Client: An arginine juts from a helix in the middle of this site, with a proline one turn away and other basic residues around it. The target is a bacterial HTH arsR-type domain-containing protein, and the design is a 72-residue minibinder.

Target sequence: MVSDPLLLYKALSEETRLKSLLLMQQQGELCVCDLMNALNLSQPKVSRHLAELRKHGLVLDDRRGKWVYYRINPHLEGWVQQILKITLEHNFSVIKKEVSAINSMSCSNDD

Starting binder: SLMEATVAFLRRRLAPALEQGRPAQDAVYDLIDELADEFEMYSPAELEQIDAAFDIYYDEYERLLRERLARQ

This is the structural model for those sequences.
Amino acid sequence: MVSDPLLLYKALSEETRLKSLLLMQQQGELCVCDLMNALNLSQPKVSRHLAELRKHGLVLDDRRGKWVYYRINPHLEGWVQQILKITLEHNFSVIKKEVSAINSMSCSNDD
Amino acid sequence: SLMEATVAFLRRRLAPALEQGRPAQDAVYDLIDELADEFEMYSPAELEQIDAAFDIYYDEYERLLRERLARQ
Repeated sequence: MVSDPLLLYKALSEETRLKSLLLMQQQGELCVCDLMNALNLSQPKVSRHLAELRKHGLVLDDRRGKWVYYRINPHLEGWVQQILKITLEHNFSVIKKEVSAINSMSCSNDD
Repeated sequence: SLMEATVAFLRRRLAPALEQGRPAQDAVYDLIDELADEFEMYSPAELEQIDAAFDIYYDEYERLLRERLARQ
């Protein structure tokens, strides 16, 4: 569980991980395929970065059939939750294109 | 190169999963989760090569799995 600021900021200091967290903050729960499409990355690369976020307790995963779904860990300390919230509030443009891509295409539970 | 060495490692390490007919998605997800701590030992440039290796082998694994299933 992340409570060390240095570990938090190291986890955030990579474009894929930062955008993934901001997308989950904006959208809630996302399928790995949503992240692949939005970020234009392969499944192995997305999975590697999400594994790093999961290892630090920033995200939770849930395997549902053939797809894995991710969300921000709701039990994060309040100051960590506020960093993500404020970052998105003031920097939505960072993920604006990616949000549009998710809204036009998404993984469903039946696929 | 590190990329080539990683592809060779993946072929060996995931051979049992391929023989069992596991979907690439599951086999690769589980291996990445297993190796999560080890990725921290690599520089960003090295991780680019490792990521490329995973992409190369993921495509190869999927092809081999399709060929295996077609023979059943």

Consultant: That is the target's Arg48, and the binder meets the site with its second and third helices. All the structures and binding effects here are computed rather than measured, so they may be mistaken.

Client: Take Y58Q, in the binder's third helix. Tyr58 hydrogen-bonds to target Gln43 and rests against both Gln43 and Pro44.

Consultant: The swap is predicted to be neutral, so the starting design remains the current lead. Glutamine keeps the hydrogen bond and the Pro44 contact, which suggests the ring is dispensable.

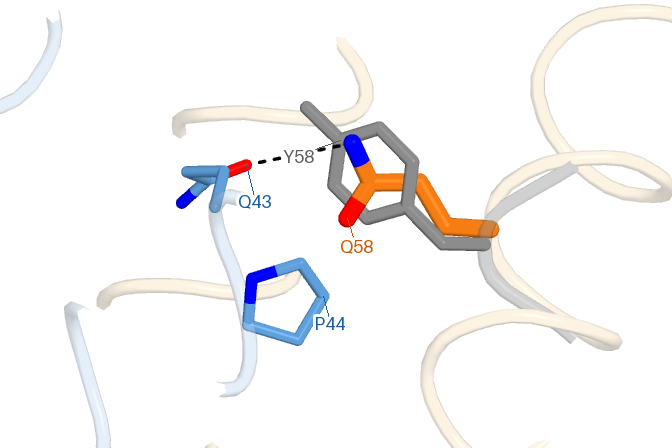
Y58Q beside target Gln43 and Pro44, with the old side chain in gray, the new one in orange and target residues in blue. These views use one predicted model apiece and draw its polar contacts as dashes; the text counts only contacts that most of the models share.

Client: What about F39W? Phe39, in the binder's second helix, lies against target Arg48.

Consultant: Binding is predicted to stay about the same, and the swap is not kept. Tryptophan still covers Arg48 and also reaches target Glu52. Either aromatic ring seems to suit the arginine.

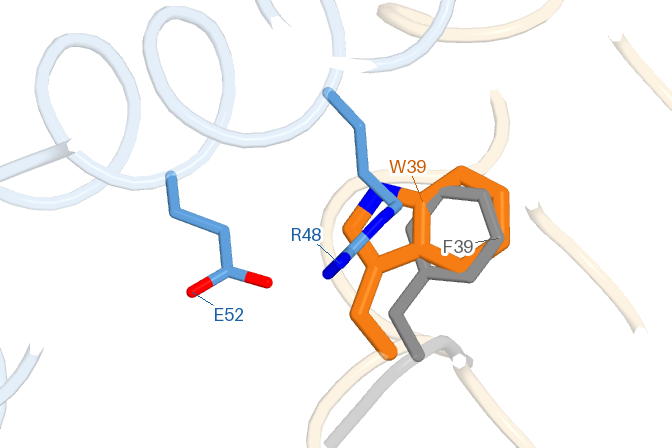
F39W with target Arg48 and Glu52.

Client: In the third helix, binder Asp51 forms a salt bridge with target Arg48 and touches Lys45. How does D51L fare?

Consultant: It is predicted to diminish binding sharply. The variant cannot be placed reliably on the target, so its contacts are unknown. Losing the charge that pairs with Arg48 is a plausible cause.

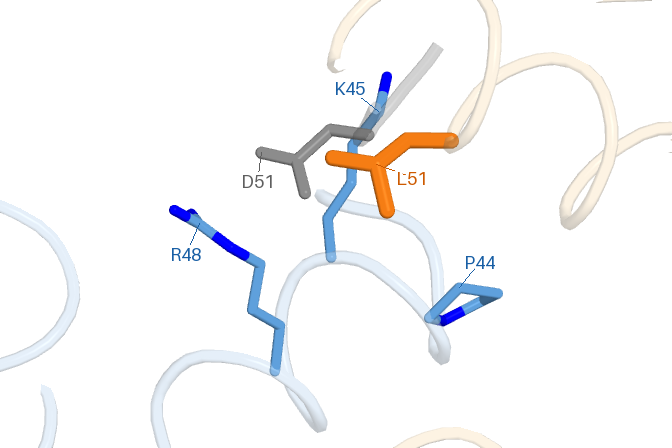
D51L with target Pro44, Lys45 and Arg48.

Client: And Q25P? Gln25, at the start of the second helix, touches target Gln43 and Trp67 and hydrogen-bonds to the Lys66 backbone.

Consultant: This swap is predicted to boost binding, and the variant becomes the current lead. Of those contacts, proline keeps only Trp67, so they do not explain the gain. Proline often fits well in a helix's first turn and may steady this one.

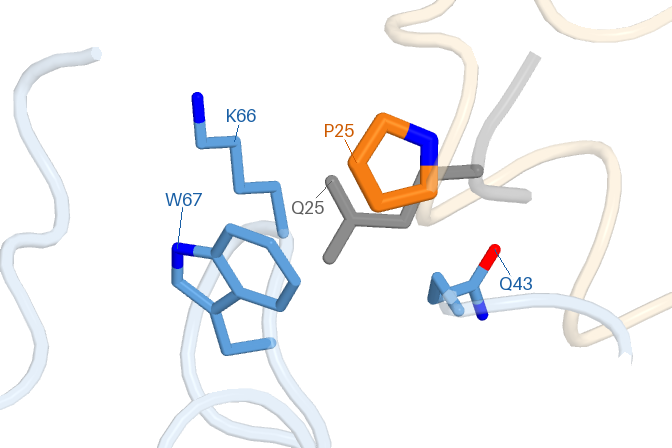
Q25P with target Gln43, Lys66 and Trp67.

Client: On that lead, what does I32Y do? Binder Ile32 sits midway along the second helix, against target Pro44, Ser47 and Arg48.

Consultant: It is predicted to be deleterious. Tyrosine keeps those neighbours and hydrogen-bonds to the Pro44 backbone, and some contacts form elsewhere. However, binder Val28 and Phe54 lose Pro44, and Tyr58 no longer rests on target Gln43. The larger ring probably disturbs the fit around the proline.

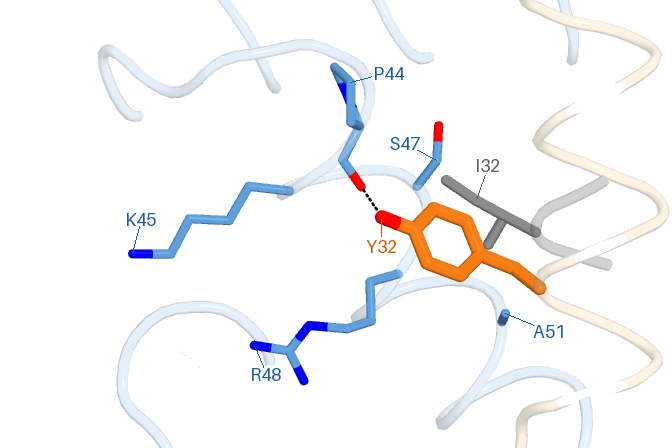
I32Y among target Pro44, Lys45, Ser47, Arg48 and Ala51.

Client: Next door, binder Leu31 has no lasting contact with the target. What happens with L31V?

Consultant: The change is predicted to be beneficial, so it joins Q25P in the current lead. Valine also stays clear of the target, and binder Ile32 loses touch with target Arg48. The contacts offer no explanation, though the binder's own packing may shift.

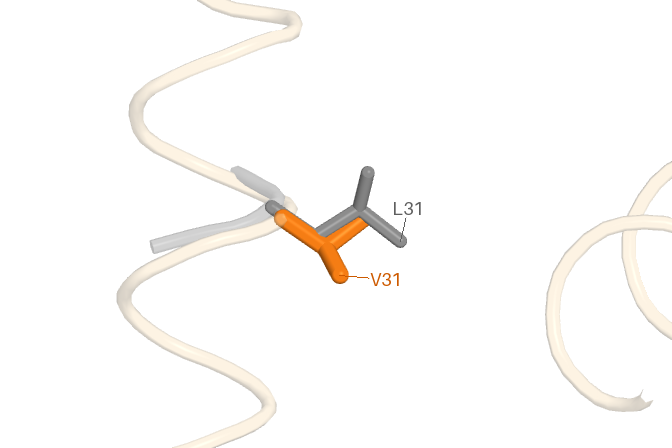
L31V, with no target residue near enough to be drawn.

Client: How about D51Y? In the current lead, Asp51 makes its salt bridge to target Arg48.

Consultant: That is predicted to be strongly deleterious. Tyrosine hydrogen-bonds to Arg48 and lies against target Pro44 and Lys45. The second helix gains contacts, but binder Val28, Leu47 and Asp55 lose theirs with target Pro44, Arg48 and Ser42, respectively. The additions apparently cannot make up for the missing charge and the altered fit.

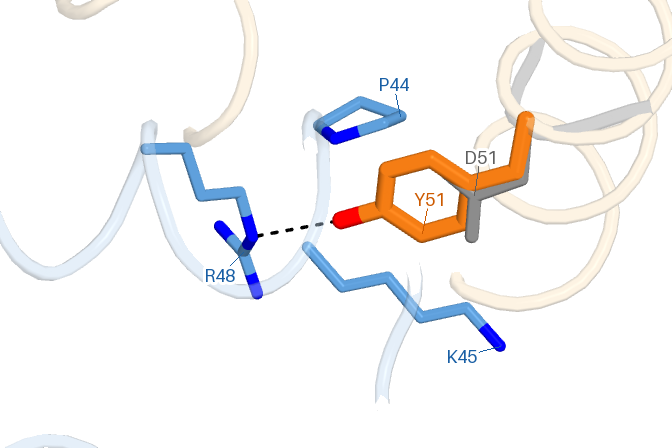
D51Y with target Pro44, Lys45 and Arg48, the old binder overlaid on the new pose.

Client: D51N replaces the same bridging aspartate with an amide of nearly identical shape. What is the result?

Consultant: Asparagine is predicted to diminish binding greatly. It hydrogen-bonds to target Arg48 and touches Lys45, while binder Leu47 parts from Arg48. With shape so little changed, the negative charge is the likely missing ingredient.

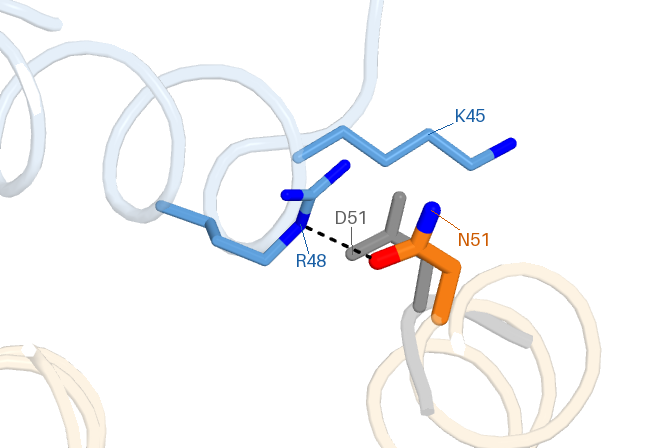
D51N with target Lys45 and Arg48.

Client: Binder Asp30, in the second helix, pairs with target Arg63. What does D30W bring?

Consultant: A deleterious effect is predicted. Tryptophan lies against Arg63, but the salt bridge goes, as does a backbone hydrogen bond between binder Asp26 and Arg63. Those polar links seem to be worth more than the ring and the added packing by binder Ile32 and Glu40.

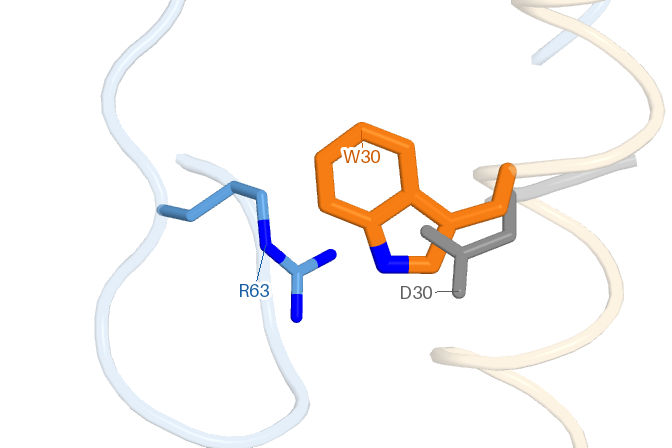
D30W with target Arg63.

Client: What of F39D, which puts an acid where the binder's ring covers target Arg48?

Consultant: It is predicted to diminish binding substantially. Aspartate does form a salt bridge with Arg48, and binder Ile32 regains that arginine, but Leu47 loses it. A broad ring may support the arginine in a way that another small acid cannot.

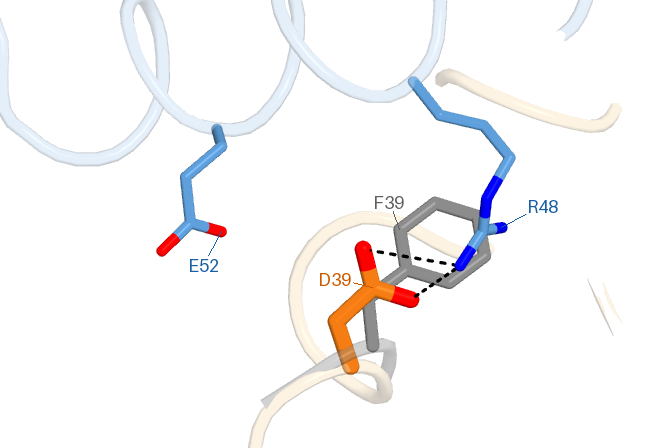
F39D with target Arg48 and Glu52.

Client: And F39E, with a longer acid replacing that ring on Arg48?

Consultant: This too is predicted to be highly deleterious. Glutamate pairs with target Arg17 instead and lies against target Glu52, a like charge, while binder Leu47 again loses Arg48. Repulsion may add to the cost of removing the ring.

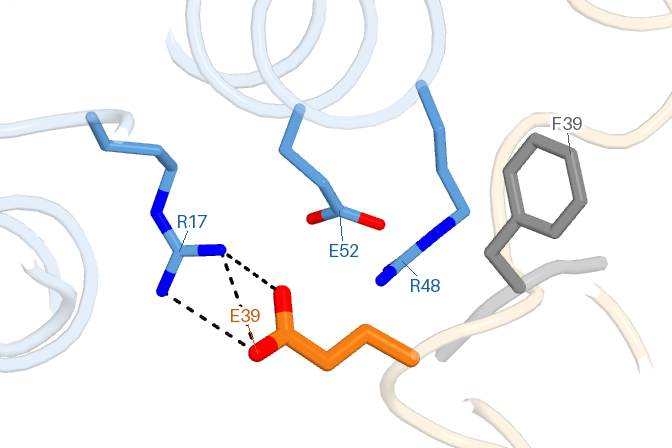
F39E with target Arg17, Arg48 and Glu52.

Client: D51Q puts a longer amide in place of the aspartate paired with target Arg48. How does it compare?

Consultant: The variant is predicted to have greatly diminished binding. Like asparagine, glutamine hydrogen-bonds to Arg48 and touches target Lys45, and binder Leu47 loses its contact. Extra reach appears to be no substitute for charge.

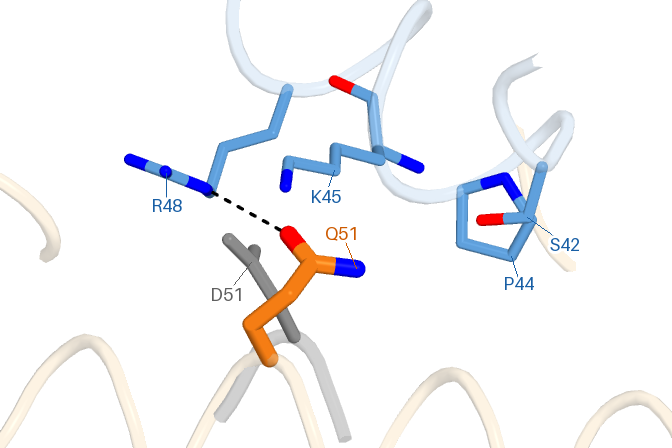
D51Q with target Ser42, Pro44, Lys45 and Arg48.

Client: Binder Ala36, in the second helix, only grazes target Ala51 and Lys55. What about A36V?

Consultant: Valine is predicted to boost binding, and it enters the current lead alongside Q25P and L31V. It nestles against target Ala51, Glu52 and Lys55, while binder Pro25 picks up target Gln43 and Ile32 regains Arg48. The added methyl groups probably fill a gap against the target's helix.

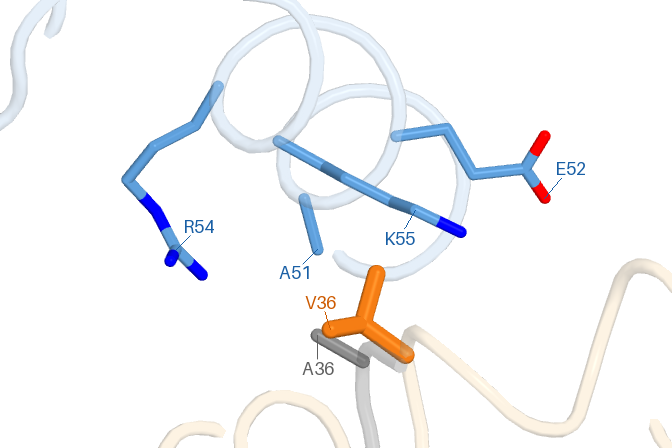
A36V with target Ala51, Glu52, Arg54 and Lys55.

Client: What if D51G removes the side chain that bridges to target Arg48 altogether?

Consultant: That is predicted to diminish binding. Glycine makes no lasting target contact, and binder Leu47 loses Arg48, though Pro25 gains a backbone hydrogen bond with target Gln43. The lost salt bridge is again the likely cause. The setback is milder than for the other swaps here, but the lead has changed, and the contacts do not explain the difference.

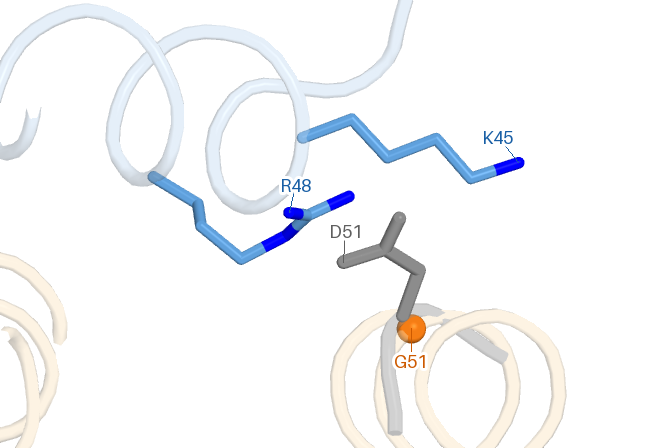
D51G with target Lys45 and Arg48.

Client: In the second helix, binder Asp33 forms a salt bridge with target Arg54. How does D33E do?

Consultant: The predicted effect is neutral, so Asp33 stays. Glutamate keeps the bridge, although it comes near the like charge of target Asp61, and binder Asp26 gains contact with target Lys66. Either acid seems to serve.

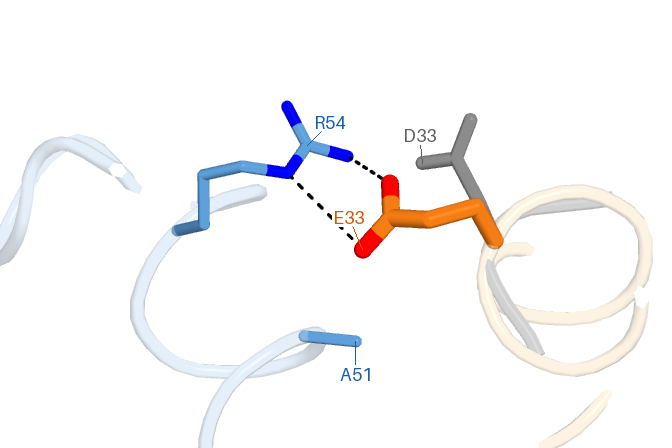
D33E with target Ala51 and Arg54.

Client: And F39Q, trading the ring on target Arg48 for an uncharged polar side chain?

Consultant: The swap is predicted to be severely deleterious. Glutamine hydrogen-bonds to target Arg48 and Glu52, and binder Leu35 reaches Arg48, but Leu47 loses that arginine and Val28 loses target Pro44. Since only tryptophan is tolerated among these replacements, a large aromatic face is probably what counts.

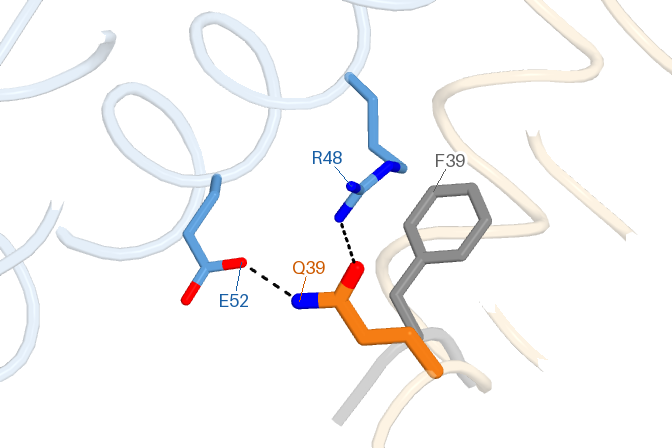
F39Q with target Arg48 and Glu52.

Client: Arg22, in a binder loop, sits near the like charge of target Arg63. What does R22W do?

Consultant: It is predicted to diminish binding, so Arg22 stays. Tryptophan finds no stable partner on the target, and binder Pro23 loses contact with target Lys66. A disturbed loop may outweigh any relief from repulsion.

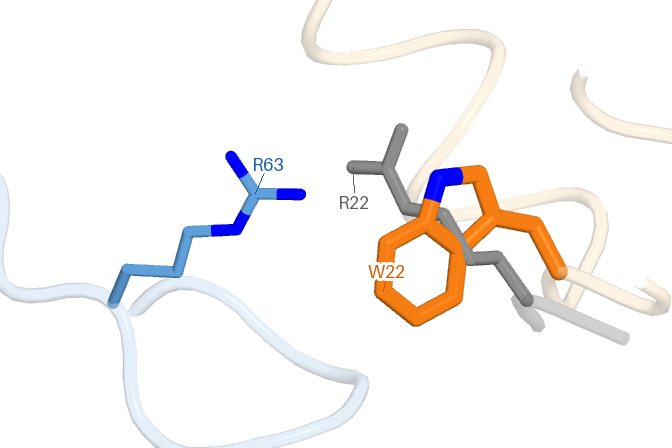
R22W with target Arg63.

Client: Which variant ranks highest overall?

Consultant: The one carrying Q25P, L31V and A36V. Together they are predicted to boost binding greatly over the start, and the interface is modelled with confidence.

Its sequence: SLMEATVAFLRRRLAPALEQGRPAPDAVYDVIDELVDEFEMYSPAELEQIDAAFDIYYDEYERLLRERLARQ

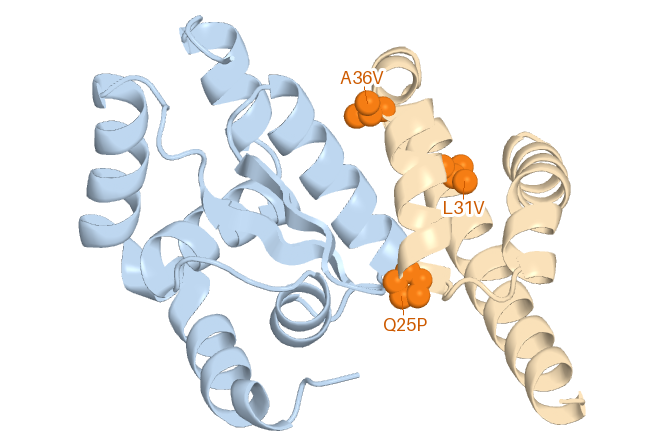
The whole final complex, with the target in pale blue, the binder in pale orange and the side chains changed by Q25P, L31V and A36V as orange spheres.

Client: So what does this target want from a binder?

Consultant: Around target Arg48, the predictions favor aspartate at binder position 51 and an aromatic ring at 39, with Leu47 alongside. They also favor acids facing the other basic residues: Asp30 for target Arg63, and either acid at 33 for Arg54. Binder Asp37 and Glu40 pair with target Lys55, though no variant tests them.

Binder Val28, Ile32, Phe54 and Tyr58 surround target Pro44, with glutamine an acceptable alternative at 58. Compact side chains are favored along the second helix: proline at 25, valine at 36 against the target's helix, and valine at 31 away from the interface.

The predictions argue against removing the charge at 51, putting an acid or amide at 39, and introducing bulky rings at 22, 30 or 32. A new hydrogen bond or salt bridge is not enough to improve predicted binding when it costs a well-placed ring or charge.